Nanobody designs against SulA

The target is the cell division inhibitor SulA from Alkalimonas: MSSPQSRKQTSMNISNQPGLHYCLPSAEQQESRYLHELLQQQQHAKGWTLILAPETTSLKVLADMEVFQQSRTLLIHRKQIQDLAGTLKKAILAGTCSCIINFAELTDLQQTHELSLLAESCGCAVYCFTTNTSWCH

The starting binder is a nanobody, numbered sequentially along its chain: QVQLQESGGGLVQAGGSLRLSCAASGNTDDFPLMGWYRQAPGKEREFVAAISDRGTTDYADSVKGRFTISRDNAKNTVYLQMNSLKPEDTAVYYCASPFNDYWGQGTQVTVSS

The predicted pose of the binder on its target:
């Protein structure tokens, strides 16, 4: 069995394959460990890591990470986004980001599918840290 | 609509210096990354330097220690200070906002031996 099958260990084994990945941490400590591992994976990548629409708590977690301060990261705040799907498409197509950490909700299934295919074809891994909005109804 | 206009290119002797400028006009709130790329005749365009809106920089290995990228957000201008220039630095230099697929027209830099 190949090493990619060890995803459930306490040390996070996060896939770096292009496409959309859903990250549903149950607590802030798990989110912090997830983000740290993602940034460690990107530390020697040729591309930038885009952090899209982070919450204030997630920004505080990132600010305390040495790996975040050493990484090539780009930040787009929620209030700068008028069209989430459009922003993601531009970031994927530009080819400058190998990794996108997305905290914004993707609620349109067709747009999400299109984004997944685009990310796969462009070699970009998109990690969605979104809560299920159906739980908040 | 955004326009990028480079300036500051020219002819310089090896070991000399040039400072390139890139003025951006239009709505720049969507420019998290600005950069410089270059293309020598017969070669593919290559990355030179980039700077984020938070001031994080990145450089190609071939220019580290010699080139410095900076930005003035009040003027929407990005600069490339090029020191210790070599004949291999001869190229057309392009300013870019690659997320938005905006590219300048380019400015020629020629380094003579």
């Amino acid at each position: 069995m190949s090493s990619p099958q060890s995803r459930k260990q306490t040390s996070m084994n996060i896939s770096n394959q292009p496409g959309l990945h859903y990250c549903l941490p149950s607590a802030e400590q798990q989110e912090s460990r997830y983000l740290h591992e993602l940034l460690q994976q990107q530390q020697h990548a040729k591309g930038w890591t885009l952090i899209l629409a982070p919450e204030t708590t997630s920004l505080k977690v990132l600010a305390d990470m040495e790996v975040f301060q050493q990484s090539r990261t780009l930040l787009i705040h929620r209030k700068q986004i008028q069209d989430l799907a459009g922003t993601l498409k531009k970031a994927i197509l530009a080819g400058t980001c190998s990794c996108i950490i997305n905290f914004a909700e993707l609620t349109d299934l067709q747009q999400t599918h299109e984004l997944s295919l685009l990310a796969e074809s462009c070699g970009c891994a998109v990690y969605c840290f979104t809560t299920n909005t159906s739980w908040c109804h | 609509q955004v326009q990028l206009q480079e300036s500051g290119g020219g002819l310089v002797q090896a070991g000399g210096s040039l400072r390139l400028s890139c003025a951006a006009s239009g709505n720049t709130d969507d420019f998290p990354l600005m950069g410089w790329y270059r293309q020598a005749p017969g070669k593919e365009r290559e990355f030179v330097a980039a700077i984020s809106d938070r001031g994080t920089t990145d450089y190609a290995d071939s220019v580290k220690g010699r080139f410095t990228i900076s930005r003035d957000n009040a003027k929407n201008t990005v600069y490339l200070q090029m020191n210790s220039l070599k004949p291999e630095d001869t190229a057309v230099y392009y300013c870019a906002s690659p997320f938005n697929d905006y590219w300048g027209q380019g400015t020629q830099v020629t380094v003579s031996s």

All structures and changes in binding described here are computed predictions, not experimental observations.

Design 1. S52Y puts a large aromatic side chain in the binder's CDR2. The starting design has no reliable placement on SulA, so Ser52 has no contacts that can be trusted. The predicted effect on affinity is detrimental. The tyrosine variant also lacks a reliable placement, leaving no structural explanation, and the starting design remains the running best.

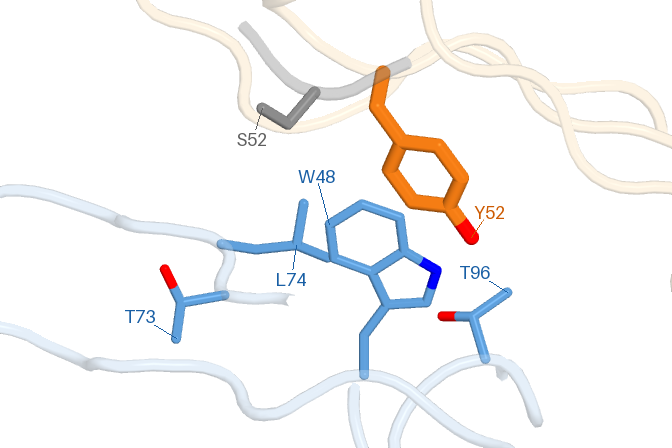
S52Y near target Trp48, Thr73, Leu74 and Thr96, with the old side chain in gray, the new one in orange and target residues in blue. Only one of the repeated predictions is pictured each time, with dashes for its possible hydrogen bonds; the description keeps to bonds found in a majority of the models.

Design 2. S52T adds just a methyl group to the same serine and keeps its hydroxyl. Judged against the running best, it confers diminished predicted binding. The position of the binder is still uncertain, so the loss cannot be traced to any contact. Serine stays.

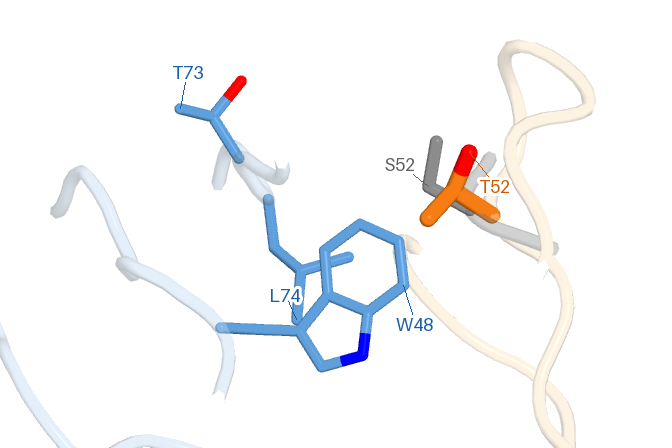
S52T with target Trp48, Thr73 and Leu74.

Design 3. R54Y exchanges a flexible, positively charged CDR2 residue, also without established partners, for an aromatic one. The variant behaves as a compromised binder in the model. Again no dependable complex emerges to show why, and arginine is kept.

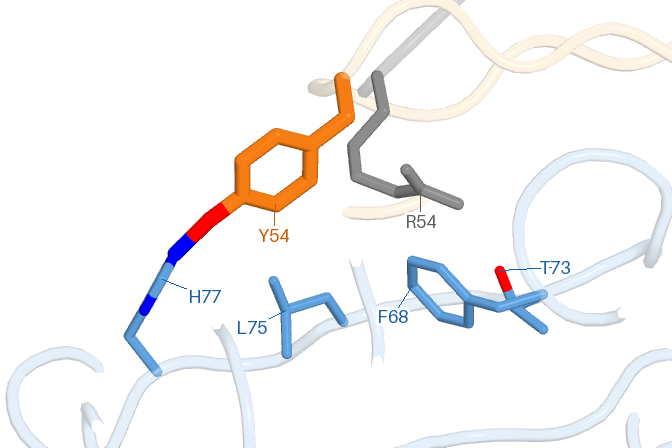
R54Y with target Phe68, Thr73, Leu75 and His77.

Design 4. P32L replaces a proline in CDR1 whose contacts are likewise unknown. The replacement strengthens predicted binding. The nanobody now takes up a definite position, with Leu32 against the target's strand residues Leu75 and Ile76. Hydrophobic contact may help, but so may freeing the loop from proline's rigid backbone. This becomes the running best.

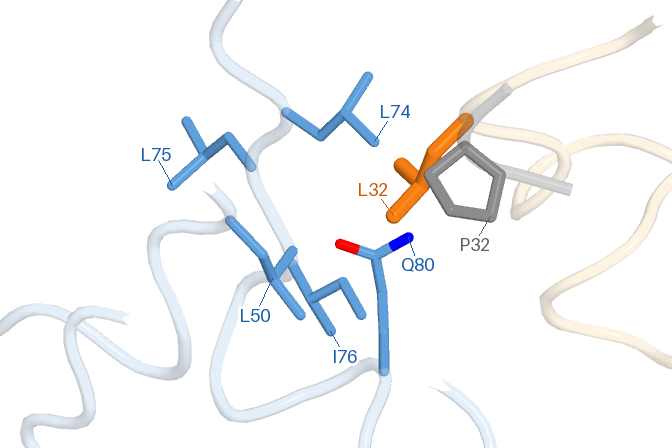
P32L with target Leu50, Leu74, Leu75, Ile76 and Gln80.

Design 5. L33P alters the next CDR1 residue, a leucine that rests on target Trp48, Leu74 and Thr96. The change seems to hurt predicted binding badly. The model can no longer place the binder with confidence. Proline probably fails to cover this largely nonpolar patch, and it may also distort the loop by restricting the backbone and removing its amide hydrogen. Leu33 is retained.

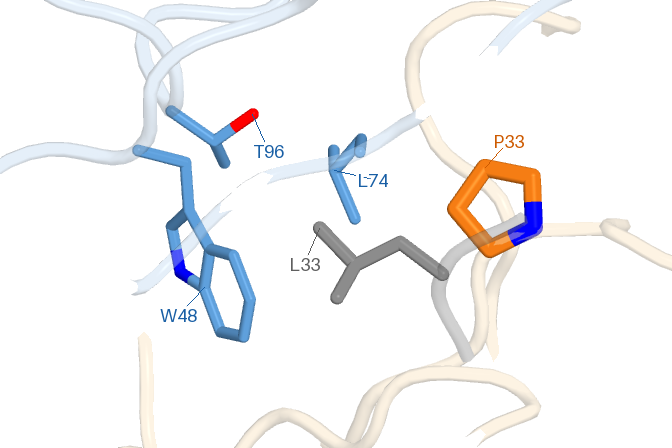
L33P, with the variant superimposed on the earlier design's pose, beside target Trp48, Leu74 and Thr96.

Design 6. P98L changes a CDR3 proline that only grazes Ala94, in a target helix. In this model, it appears to leave the binder no better or worse at binding. Leu98 makes a backbone hydrogen bond to target Thr96, but that bond does not use the leucine side chain and evidently brings no net gain. The replacement is not carried forward.

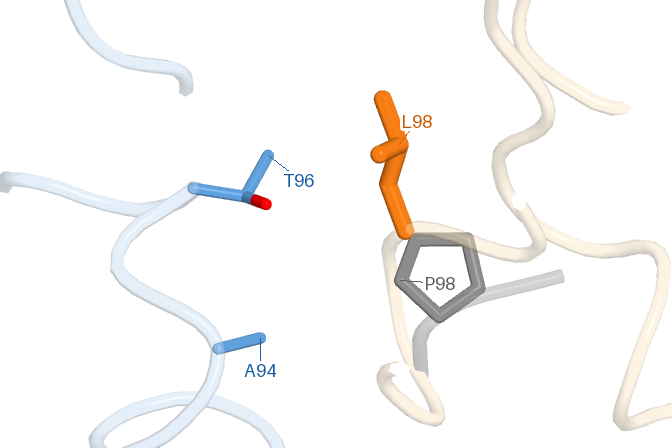
P98L with target Ala94 and Thr96.

Design 7. S52T is tried again, now with Leu32 in the binder and Ser52 lying against target Trp48. The predicted effect on affinity is strongly detrimental. With threonine, the binder loses its defined position on SulA. A branch so close to the backbone may crowd the tryptophan or disturb CDR2, though no reliable structure confirms this. The running best is unchanged.

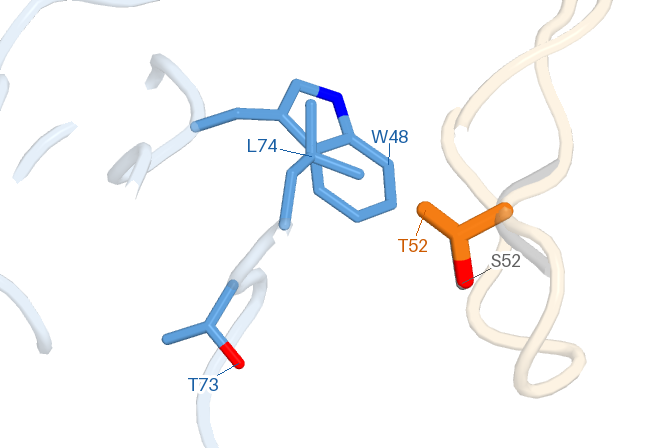
S52T, with the variant overlaid on the earlier design's pose, beside target Trp48, Thr73 and Leu74.

Design 8. S52L offers target Trp48 a larger, purely hydrophobic neighbor in place of the serine that touches it. Judged against the running best, it confers greatly diminished predicted binding. This variant cannot be placed reliably either. Leucine might seem a natural partner for an aromatic ring, but the result suggests that nonpolar bulk does not suit this spot, and it is dropped.

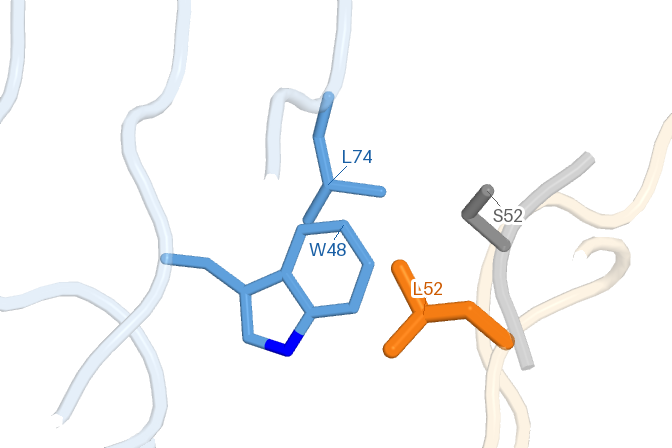
S52L with target Trp48 and Leu74.

Design 9. R54L removes the binder arginine that hydrogen-bonds to Thr73 in a target strand. The modelled variant behaves as a binder equivalent to the running best. Leu54 only brushes Thr73, so neither the hydrogen bond nor the positive charge seems essential in this background. With nothing gained, Arg54 stays.

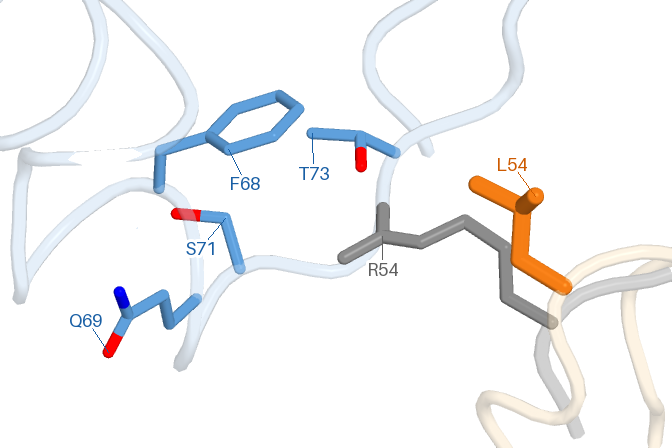
R54L with target Phe68, Gln69, Ser71 and Thr73.

Design 10. S52D puts a short, negatively charged side chain where serine meets target Trp48. The replacement greatly strengthens predicted binding. Asp52 keeps the packing against Trp48 and adds a hydrogen bond to it, plausibly through the indole NH. The binder's framework also engages: Tyr37 packs against target Ala94 and hydrogen-bonds to its backbone, while Phe47 meets target Thr96. The bond from Arg54 to target Thr73 is lost. Since the similarly sized leucine fares poorly, as do threonine and tyrosine, the likely advantage is a compact, well-placed hydrogen-bond acceptor that helps seat the whole binder. This is the new running best.

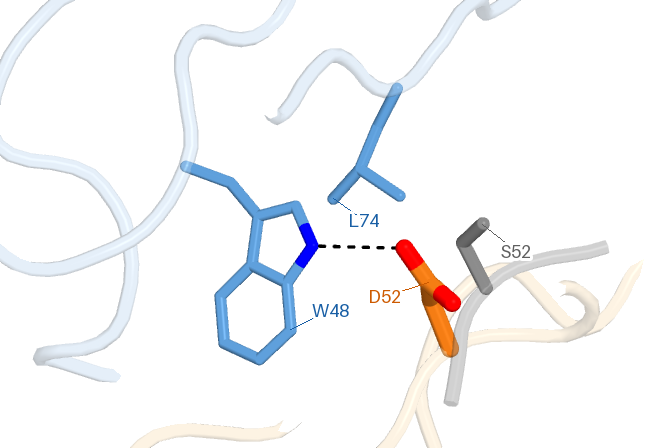
S52D with target Trp48 and Leu74.

Design 11. D53F replaces the adjacent CDR2 aspartate, which has no stable contact with the target. The change seems to hurt considerably in the prediction. Phe53 does reach target Leu74, but binder Asp58 loses its packing against target Gly47. The ring may shift CDR2, or the aspartate may be supporting the loop's shape without touching SulA. Asp53 is kept.

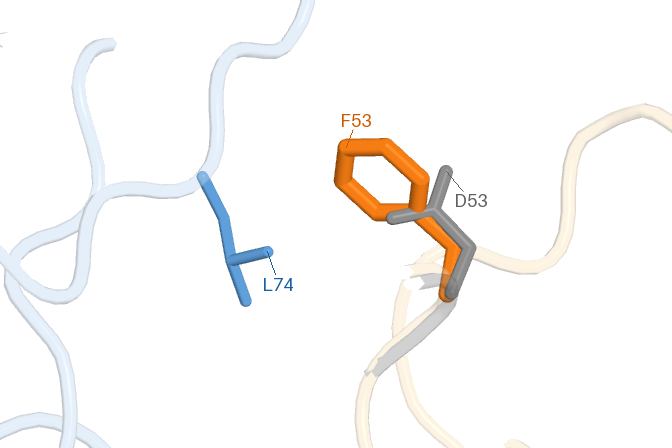
D53F with target Leu74.

Design 12. N100F introduces an aromatic ring in CDR3, where Asn100 makes no lasting contact with SulA. In this model, it appears to leave the binder better at binding. Phe100 packs against target Ile76 and the helix residue Gln80, probably covering surface that the small, polar asparagine leaves unused. Elsewhere, binder Asp29 gains a backbone hydrogen bond to Gln80, and Asp52 reaches target Leu74. Binder Asp58 gives up its packing and hydrogen bond with target Gly47 and forms a salt bridge with target Lys46. These adjustments may contribute to the gain, and the design becomes the running best.

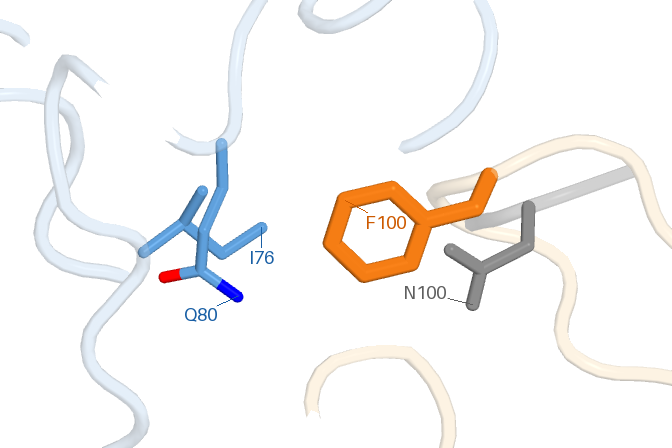
N100F with target Ile76 and Gln80.

Design 13. R54Y returns in a binder carrying Leu32, Asp52 and Phe100, where Arg54 hydrogen-bonds to the backbone of target Thr73. The predicted effect on affinity is sharply detrimental. Tyr54 packs against target His77 and hydrogen-bonds to target Lys79. Meanwhile, binder Asp52 loses target Leu74, and binder Asp58 and Tyr59 lose their salt bridge and backbone hydrogen bond, respectively, with target Lys46. Because leucine is tolerated in design 9, the likelier problem is the ring drawing CDR2 out of position, rather than the absence of arginine. The replacement is discarded.

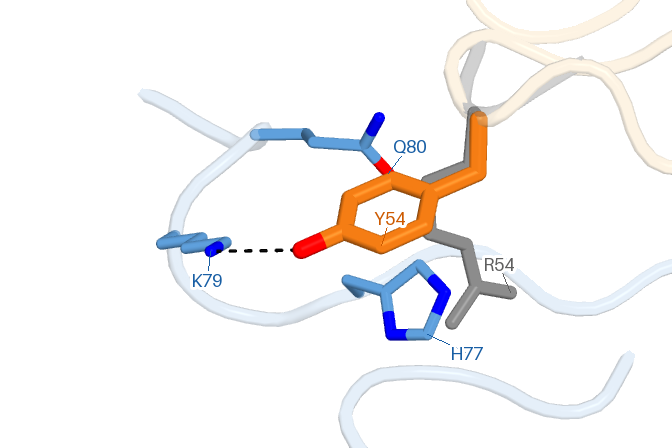
R54Y, with the old binder superimposed on the new pose, beside target His77, Lys79 and Gln80.

Design 14. L32E places a charge in CDR1, where Leu32 now lies against target Leu74. Judged against the running best, it confers essentially no change in predicted binding. Glu32 hydrogen-bonds to target Gln80, while binder Asp52 loses touch with Leu74. The polar contact may offset the lost packing. The result also suggests that design 4 owes more to removing proline than to hydrophobicity, although the backgrounds differ. Leu32 remains.

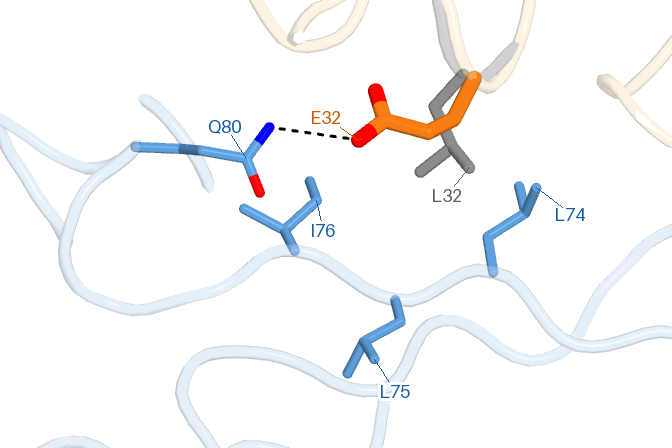
L32E with target Leu74, Leu75, Ile76 and Gln80.

Design 15. Y59P replaces a CDR2 tyrosine whose backbone hydrogen-bonds to Lys46 in a target loop. In the model, the variant behaves much like the running best. Pro59 has no amide hydrogen to donate and makes only glancing contact with Lys46, so the original bond appears dispensable. Tyr59 is retained.

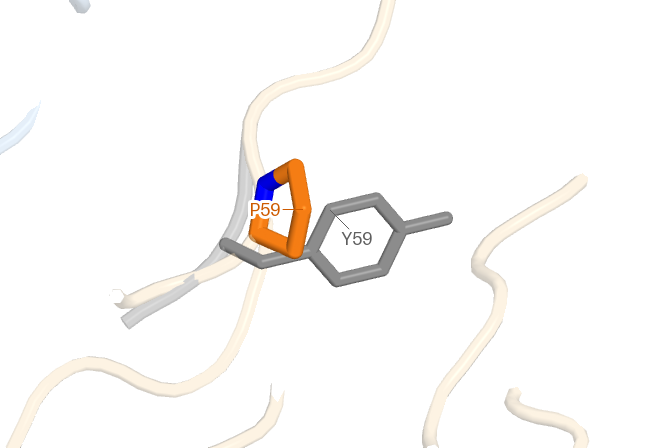
Y59P, with no target residue near enough to be drawn.

The best design overall is design 12, which combines P32L, S52D and N100F. It has a confidently modelled interface and is predicted to bind far better than the starting nanobody.

Its sequence is: QVQLQESGGGLVQAGGSLRLSCAASGNTDDFLLMGWYRQAPGKEREFVAAIDDRGTTDYADSVKGRFTISRDNAKNTVYLQMNSLKPEDTAVYYCASPFFDYWGQGTQVTVSS

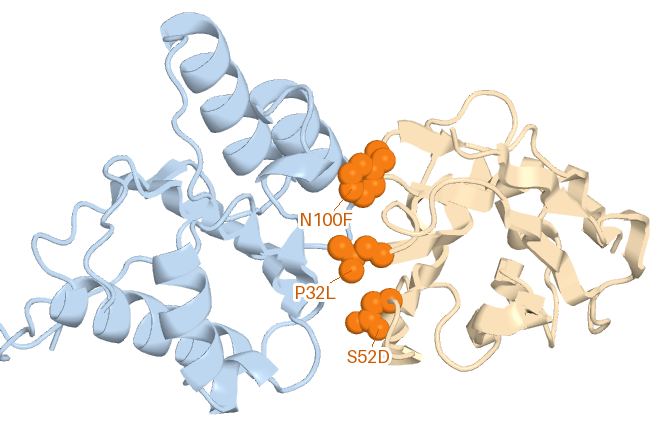
The whole final complex, with the target in pale blue, the binder in pale orange and side chains that differ from the start as orange spheres.

The predictions favor a binder that covers SulA's hydrophobic strand residues, especially Trp48, Leu74 and Ile76, and extends onto the helix around Ala94. Target Trp48 is best served by a nonpolar leucine at binder position 33 and a compact acceptor, aspartate, at 52, with binder Ala50, Thr56 and Asp58 packing alongside. In CDR3, an aromatic ring at 100 suits target Ile76 and Gln80. Its neighbor Phe99 spans target Leu50, Leu74, Ile76, Ala91, Ala94 and Cys97, and framework residues Tyr37 and Phe47 meet target Ala94 and Thr96. These three binder residues look worth preserving, as does Asp58 with its salt bridge to target Lys46, although none is tested by replacement.

The model is more permissive elsewhere on the binder, accepting leucine or glutamate at 32, arginine or leucine at 54, tyrosine or proline at 59, and proline or leucine at 98. It disfavors proline at 32 and 33, threonine or leucine at 52, and aromatic rings at 52, 53 and 54. In these predictions, a new contact from CDR2 pays off only when the loop otherwise stays well seated on the target.